# A helical minibinder against an ANTAR domain-containing protein

The chemical problem at this site is one of covering a long helical surface on which leucine, isoleucine and methionine are interspersed with glutamine and arginine. A binder has to bury the nonpolar side chains while leaving their polar neighbors access to water or to a hydrogen-bonding partner. The target was a bacterial ANTAR domain-containing protein, and the binder was an 88-residue minibinder with three helices. All structures and changes in binding described here are computational predictions, not experimental observations.

Target sequence: PITQRAIYTTLMMAVGLRQQLHDIQQQQMLLRQRLAAMPQITQALAAQMQAESIDEQQAWVRLRSESMCTNQSVAQVAQKWLLRMSSGMRGAQR

Starting binder sequence: HLSIKEVKEAIKFSKIIVSLIEQIINVFESGLTAKEAIKELEKILKEIKRLKKEEKNEDNLKQLSELEKTVTNHIKALKRVVALDEAN

This is the structural model for those sequences.
């Protein structure tokens, strides 16, 4: 009884620690994916500022507004802007 | 095949990395100007460099160096935004 409970408790602690490690490493991996998208946000702001002759604050308002209206992340909207501007540069070739 | 001590140390280091990444992401999502974001990222970069000086595990050092490079590249990109804003 006491020996069986001690074995069970030790196994549950080991399982718990391994699960905790797995969870935090999974969180880290997902955050690294989000982090990799951040330069696109900065690039999209610069492109919009240059194309529309607007300041940084105005570019941010547009980006956040579209993010809210379309239920997309800021990074997703930024990627969409960069793709649209790339297509626009070649848009005469439809 | 990690011991319990090694698992606990891995958890501790992973929490540090998660915290740093969350701080970096928050800079971009918090509505800071590019100038303000550069200042915040420079603080984070300084902390990463401090952690590298204390770290002895080669895999952990590699992760910190990769994050250092990422932050440095972000600062470079933000400086282009500053330059465009000043030109307009």

In the starting model, binder helix 1 ran along the target from Leu17 to Met38, with a salt bridge between binder Glu29 and target Arg34. Helix 3 extended the interface over target Pro39, Thr42, Ala46 and Met49, and the backbone of binder Ala34, in helix 2, formed a hydrogen bond with target Glu56. Each variant was made from the running best, initially this starting design, and was compared with it.

## The face of helix 1 and the end of helix 3

K15N+I25E was predicted to weaken binding. Binder Asn15 lay against target Ile24, as the lysine had. Further along helix 1, Ile25 had rested on target Arg34, and Glu25 formed a salt bridge with it instead, while the bridge from binder Glu29 disappeared. The variant therefore appears to have traded one ion pair for another at the cost of a nonpolar contact, although Asn15 may share the responsibility.

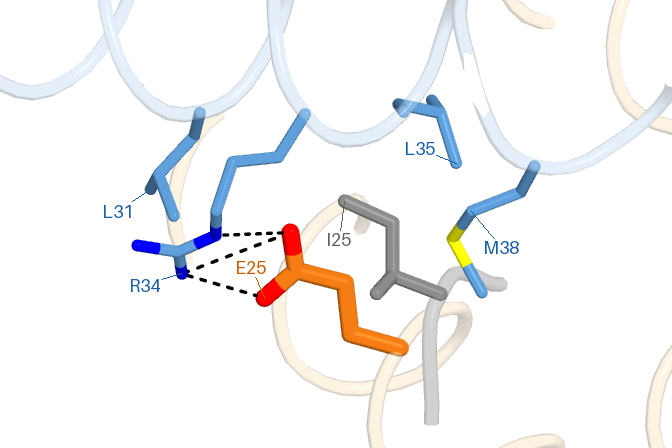
Binder substitution I25E near target Leu31, Arg34, Leu35 and Met38, with the old side chain in gray, the new one in orange and target residues in blue. Each close-up shows one of several predicted models, with close polar atoms joined by dashes; the description keeps to bonds found in a majority of the models.

A10T+L78V was predicted to be neutral. In helix 1, Thr10 kept the alanine's contact with target Leu21. In helix 3, the shorter Val78 only grazed target Thr42, which Leu78 had packed against. Both positions seemed to tolerate a modest change in size, but neither substitution was kept.

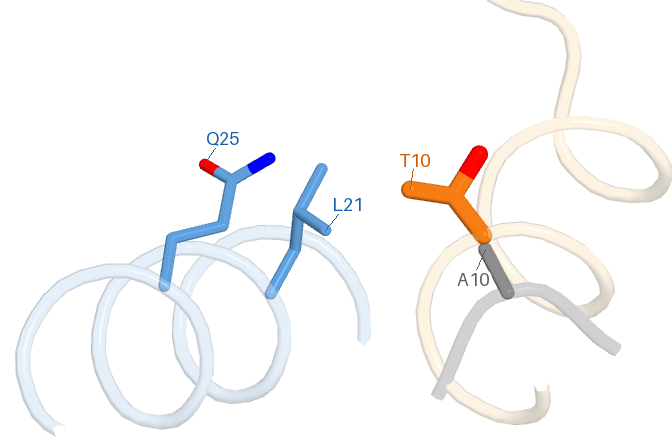
Binder substitution A10T beside target Leu21 and Gln25.

Computed binding stayed about level with V18K+R80K. Binder Val18, midway along helix 1, had contacted target Ile24, Gln27, Gln28 and Leu31. Lys18 gave up Ile24 and Gln28 but still lay along Gln27 and Leu31 and hydrogen-bonded to Gln27, while binder Ile25 also reached Leu31. Lysine's long hydrocarbon stem can plausibly stand in for a nonpolar residue when its charged tip finds a partner. Position 80 in helix 3 had no persistent target contact with either side chain.

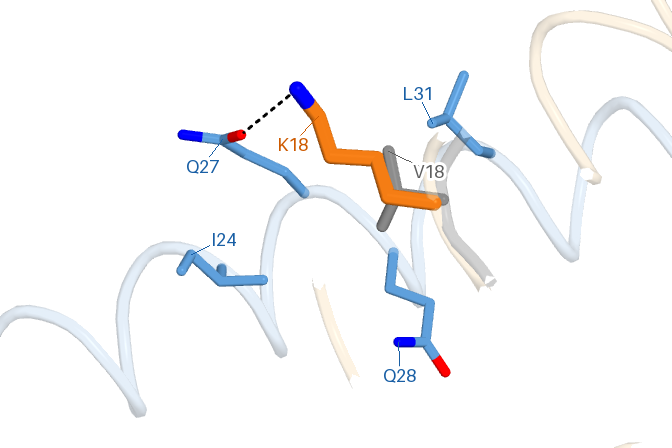
Binder substitution V18K among target Ile24, Gln27, Gln28 and Leu31.

I25W+D85M was expected to leave affinity essentially unchanged. Binder Trp25 added target Leu35 to the existing contact with Arg34. Near the end of helix 3, Asp85 had packed on target Met49 and hydrogen-bonded to the backbone of Glu56, despite sitting close to that residue's negative charge. Met85 removed both the repulsion and the hydrogen bond, and lay against Met49, Asp55 and Glu56. Binder Ile24 gained target Met38, but binder Glu22 lost Leu31. These exchanges may have canceled out, and the starting design remained the running best.

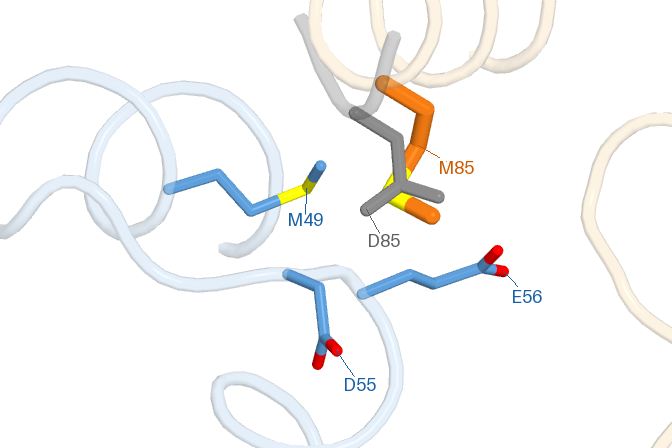
Binder substitution D85M beside target Met49, Asp55 and Glu56.

## The two ends of the interface and the span between

V7W+V81R was computed to be favorable and became the running best. Near the start of helix 1, Val7 had contacted target Leu17 and Leu21, and the broad ring of Trp7 extended this to Arg18. In helix 3, Val81 had contacted target Ala46, Met49 and Glu56, whereas Arg81 retained only Ala46.

Contacts also shifted elsewhere. Binder Ile4 reached target Met13 and Leu17, and Glu29 reached Met38, while helix 3 lost the contacts of His74 with Met38, Ala77 with Thr42 and Leu84 with Ala46. Fuller coverage of the nonpolar patch around target Leu17 is a possible explanation, but neither substitution was tested alone.

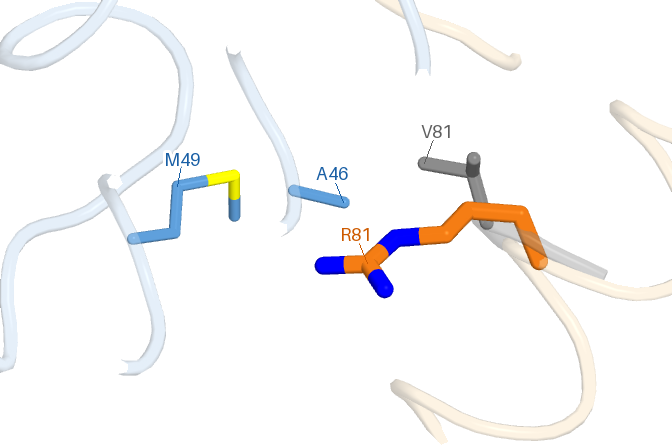
Binder substitution V81R near target Ala46 and Met49, with the old binder laid onto the new pose.

V18D+I25K was expected to reduce affinity sharply. In the running best, binder Val18 had sat among target Ile24, Gln27, Gln28 and Leu31, and Ile25 against Arg34, Leu35 and Met38. The variant could not be placed on the target with confidence, so its contacts are unknown. Aspartate lacks the long stem that may have let lysine serve at position 18, and Lys25 would bring a positive charge close to target Arg34. Either could have contributed.

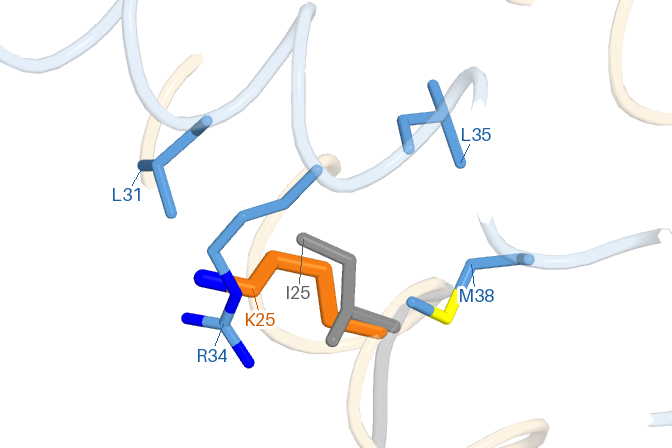
Binder substitution I25K near target Leu31, Arg34, Leu35 and Met38, with the variant laid onto the earlier design's pose.

W7L+I17V made no appreciable difference to computed binding. Binder Leu7 held on to target Leu17 and Arg18 but lost Leu21, and Val17 in helix 1 contacted target Gln28 just as Ile17 had. This suggested that position 7 did not specifically require an aromatic ring. The running best kept its tryptophan.

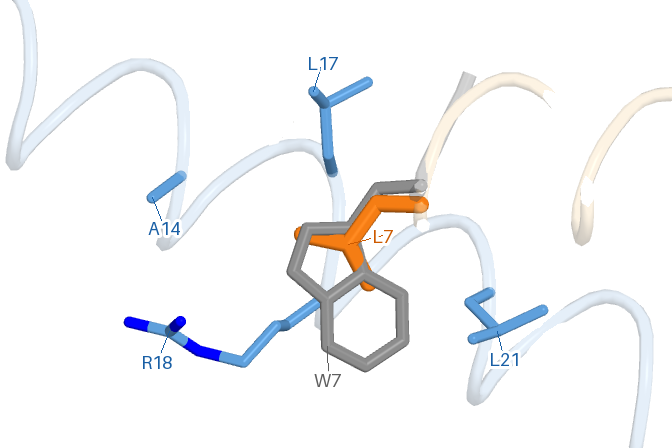
Binder substitution W7L beside target Ala14, Leu17, Arg18 and Leu21.

K8G+I17L was predicted to be neutral. Binder Gly8, having no side chain, lost the lysine's contact with target Leu17, and binder Leu17 preserved the contact with target Gln28. The Lys8 contact thus seemed dispensable, and position 17 had now accepted isoleucine, valine and leucine.

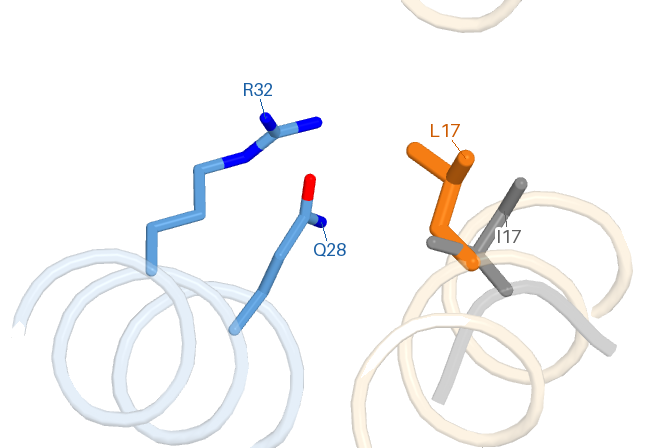
Binder substitution I17L near target Gln28 and Arg32.

With F28L+R81I, computed binding went down. Binder Leu28, near the end of helix 1, stayed on target Met38 like the phenylalanine before it. Ile81 spread from the arginine's contact with target Ala46 to Thr42, Leu45, Met49 and Glu56, and binder His74, Ala77 and Leu84 regained the contacts they had lost earlier. Against this, a hydrogen bond between the backbone of binder Leu32 and target Trp60 was lost. The contacts do not readily explain the outcome, since more extensive packing came with a poorer prediction.

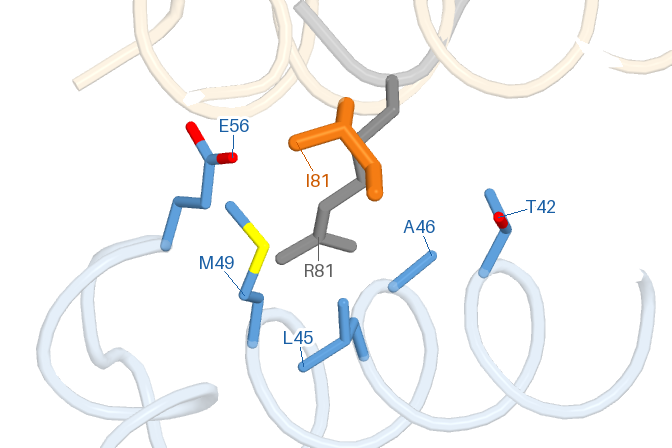
Binder substitution R81I among target Thr42, Leu45, Ala46, Met49 and Glu56, with the old binder laid onto the new pose.

## Around target Met38 and the loop after helix 1

F28I+A77L was predicted to strengthen binding, and both substitutions joined the running best. Binder Ile28 maintained the contact with target Met38. In helix 3, Ala77 had lacked a stable partner, whereas Leu77 reached target Pro39 and Gln43. Binder His74 returned to Met38 and hydrogen-bonded to Thr42, and Arg81 gained Leu45. The leucine may have filled a gap while the smaller residue at position 28 let helix 3 settle closer, but their effects were not separated.

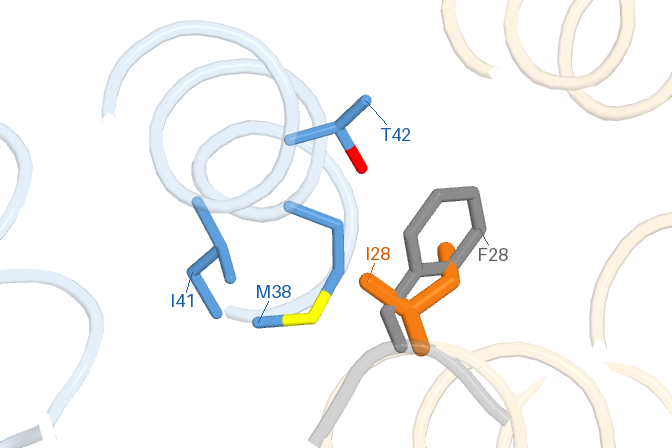
Binder substitution F28I beside target Met38, Ile41 and Thr42.

E29W+T33K was computed to be strongly unfavorable. Binder Glu29 had paired with target Arg34 and lain against Met38. Trp29 instead contacted target Ala14, far along the helix, which implies a substantially different pose. In the binder's loop, Thr33 had only brushed target Glu56, and Lys33 found no lasting partner. Binder Ile25 lost Leu35, and the hydrogen bonds from Leu32 to Trp60 and from His74 to Thr42 disappeared. Replacing the acid with a bulky ring may have removed an anchor that held the helices in register.

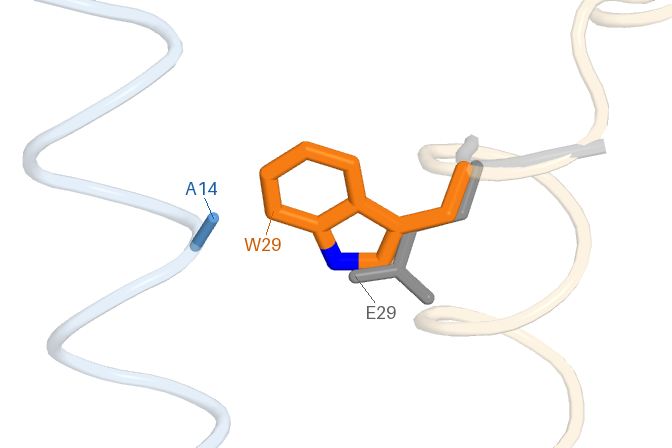
Binder substitution E29W beside target Ala14, with the old binder laid onto the new pose.

Computed binding fell steeply with S14Q+E29Y. In helix 1, Ser14 had contacted target Ile24, and the longer Gln14 met Leu21 instead. Tyr29 lay against target Met38 and Ile41 but could not supply the salt bridge to Arg34. Binder Val18 lost Leu31, Ile25 moved from Leu35 to Leu31, and the Leu32 hydrogen bond to Trp60 was again absent. Both aromatic replacements of Glu29 had now accompanied large predicted losses, which points toward that position, though each came with another substitution.

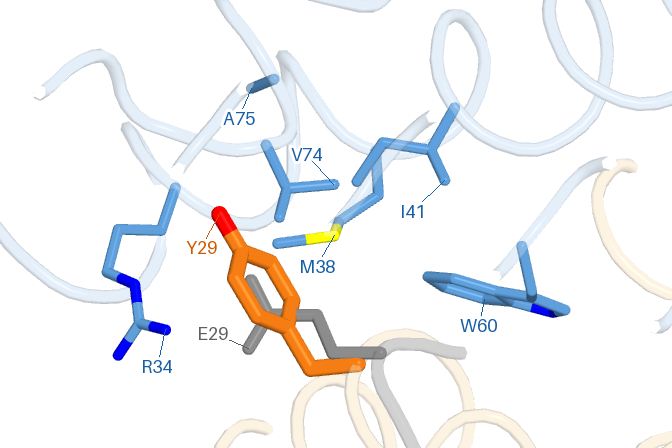
Binder substitution E29Y near target Arg34, Met38, Ile41, Trp60, Val74 and Ala75.

I17E+G31N was predicted to be deleterious. Binder Glu17 kept the isoleucine's packing against target Gln28, and added a hydrogen bond to it and a salt bridge with Arg32. Binder Ser14 and Gln63 also hydrogen-bonded to Gln28, and Trp7 reached Ala14. In the loop, Gly31 had skimmed target Trp60 and Arg64, whereas Asn31 skimmed only Arg64, and the Leu32 hydrogen bond to Trp60 was lost. The new polar contacts may not have repaid the cost of removing water from a glutamate, or the loop may have needed the conformational freedom of glycine.

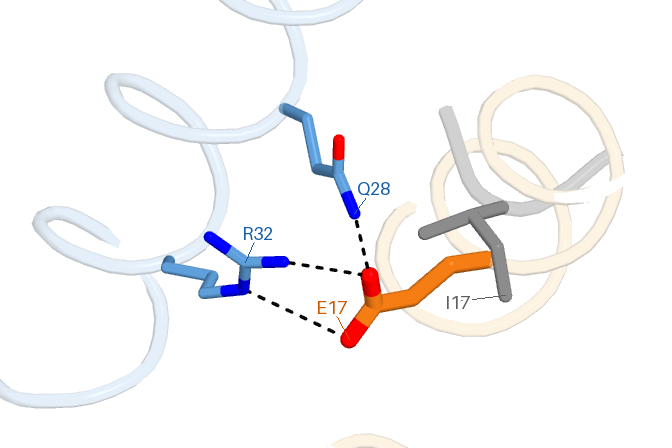
Binder substitution I17E beside target Gln28 and Arg32.

L32M+E66D was expected to have little effect on affinity. Binder Met32 made only glancing contact with target Glu56 and Trp60, without the leucine's backbone hydrogen bond. In helix 3, Glu66 had been at the fringe of target Arg32, and the shorter Asp66 had no consistent contact. Because the Trp60 hydrogen bond vanished here without a penalty, its loss alone probably did not account for the earlier predicted declines.

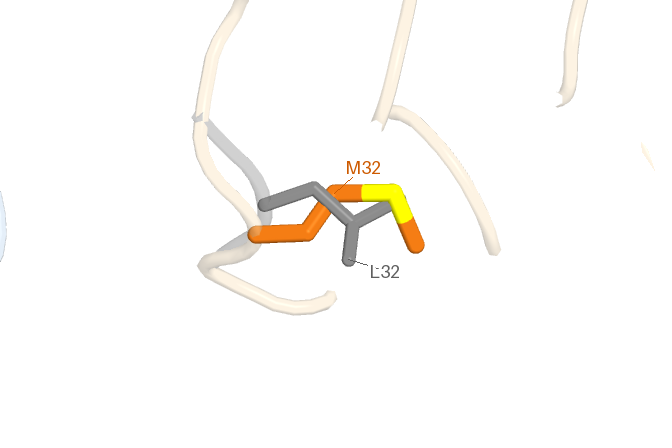
Binder substitution L32M, with no target residue close enough to be drawn.

## Positions facing target Leu31 and Glu56

E22S+R81Q was computed to be neither favorable nor unfavorable. In helix 1, Ser22 scarcely reached target Leu31, on which Glu22 had rested. In the running best, binder Arg81 lay across target Leu45, Ala46, Met49 and Glu56 and formed a salt bridge with Glu56. Gln81 kept Met49 and made a hydrogen bond to Glu56, suggesting that an uncharged donor could serve in place of the arginine.

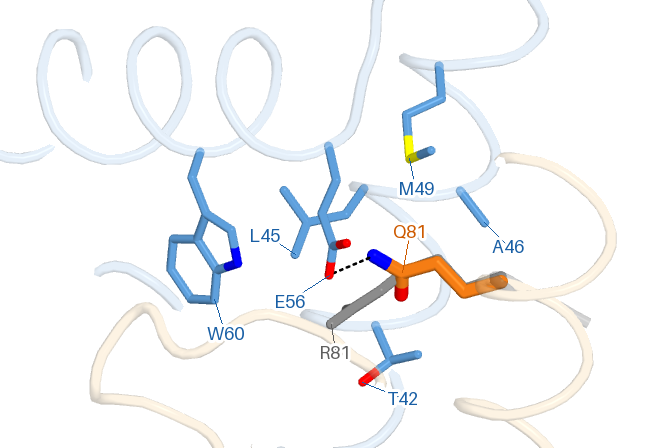
Binder substitution R81Q among target Thr42, Leu45, Ala46, Met49, Glu56 and Trp60.

V18I+E66D left computed binding much as it was. Binder Val18 had contacted target Gln28 and Leu31 in this background, and the larger Ile18 added Ile24 and Gln27. Binder Ser14 lost Ile24, however, so coverage may simply have passed between neighbors. Asp66 again lacked the slight contact that Glu66 made with target Arg32, and neither substitution was retained.

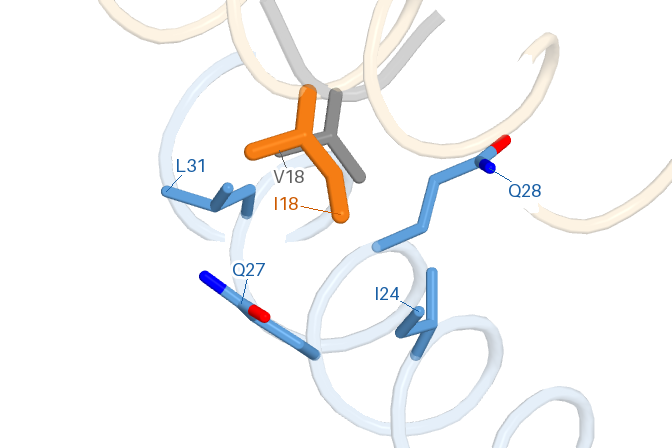
Binder substitution V18I among target Ile24, Gln27, Gln28 and Leu31.

## The resulting interface

The best design overall carried V7W+F28I+A77L+V81R. It was predicted to bind far more strongly than the starting design, and its interface was modelled with confidence.

Final binder sequence: HLSIKEWKEAIKFSKIIVSLIEQIINVIESGLTAKEAIKELEKILKEIKRLKKEEKNEDNLKQLSELEKTVTNHIKLLKRRVALDEAN

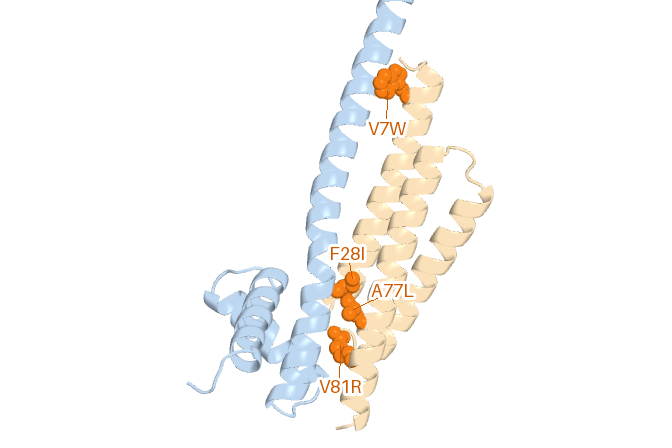
The whole final complex, with the target in pale blue, the binder in pale orange and the side chains that differ from the start as orange spheres.

## What the predictions favor

The predictions favored a largely nonpolar stripe along binder helix 1. Ile4, Trp7 and Ile11 covered the patch formed by target Met13, Leu17 and Leu21, with leucine also tolerated at position 7. Val18, Ile21, Ile24, Ile25 and Ile28 covered target Leu31, Leu35 and Met38. Position 17 suited aliphatic residues, position 18 accepted valine, isoleucine or lysine, and position 25 accepted isoleucine or tryptophan. At the end of this stripe, the models favored keeping Glu29 paired with target Arg34.

On helix 3, the favored arrangement placed Leu77 against target Pro39 and Gln43, and His74 within hydrogen-bonding distance of Thr42. Position 81 suited a long polar side chain, arginine or glutamine, that could lie along target Met49 and reach Glu56.

The substitutions to avoid, each seen only as part of a pair, were aromatic residues at position 29, charges at position 25, acids at positions 17 and 18, and F28L together with R81I. Replacing Gly31 or enlarging Ser14 also warrants caution. On this surface, an added salt bridge or broader packing did not by itself improve predicted affinity, so each new contact should be weighed against what it displaces.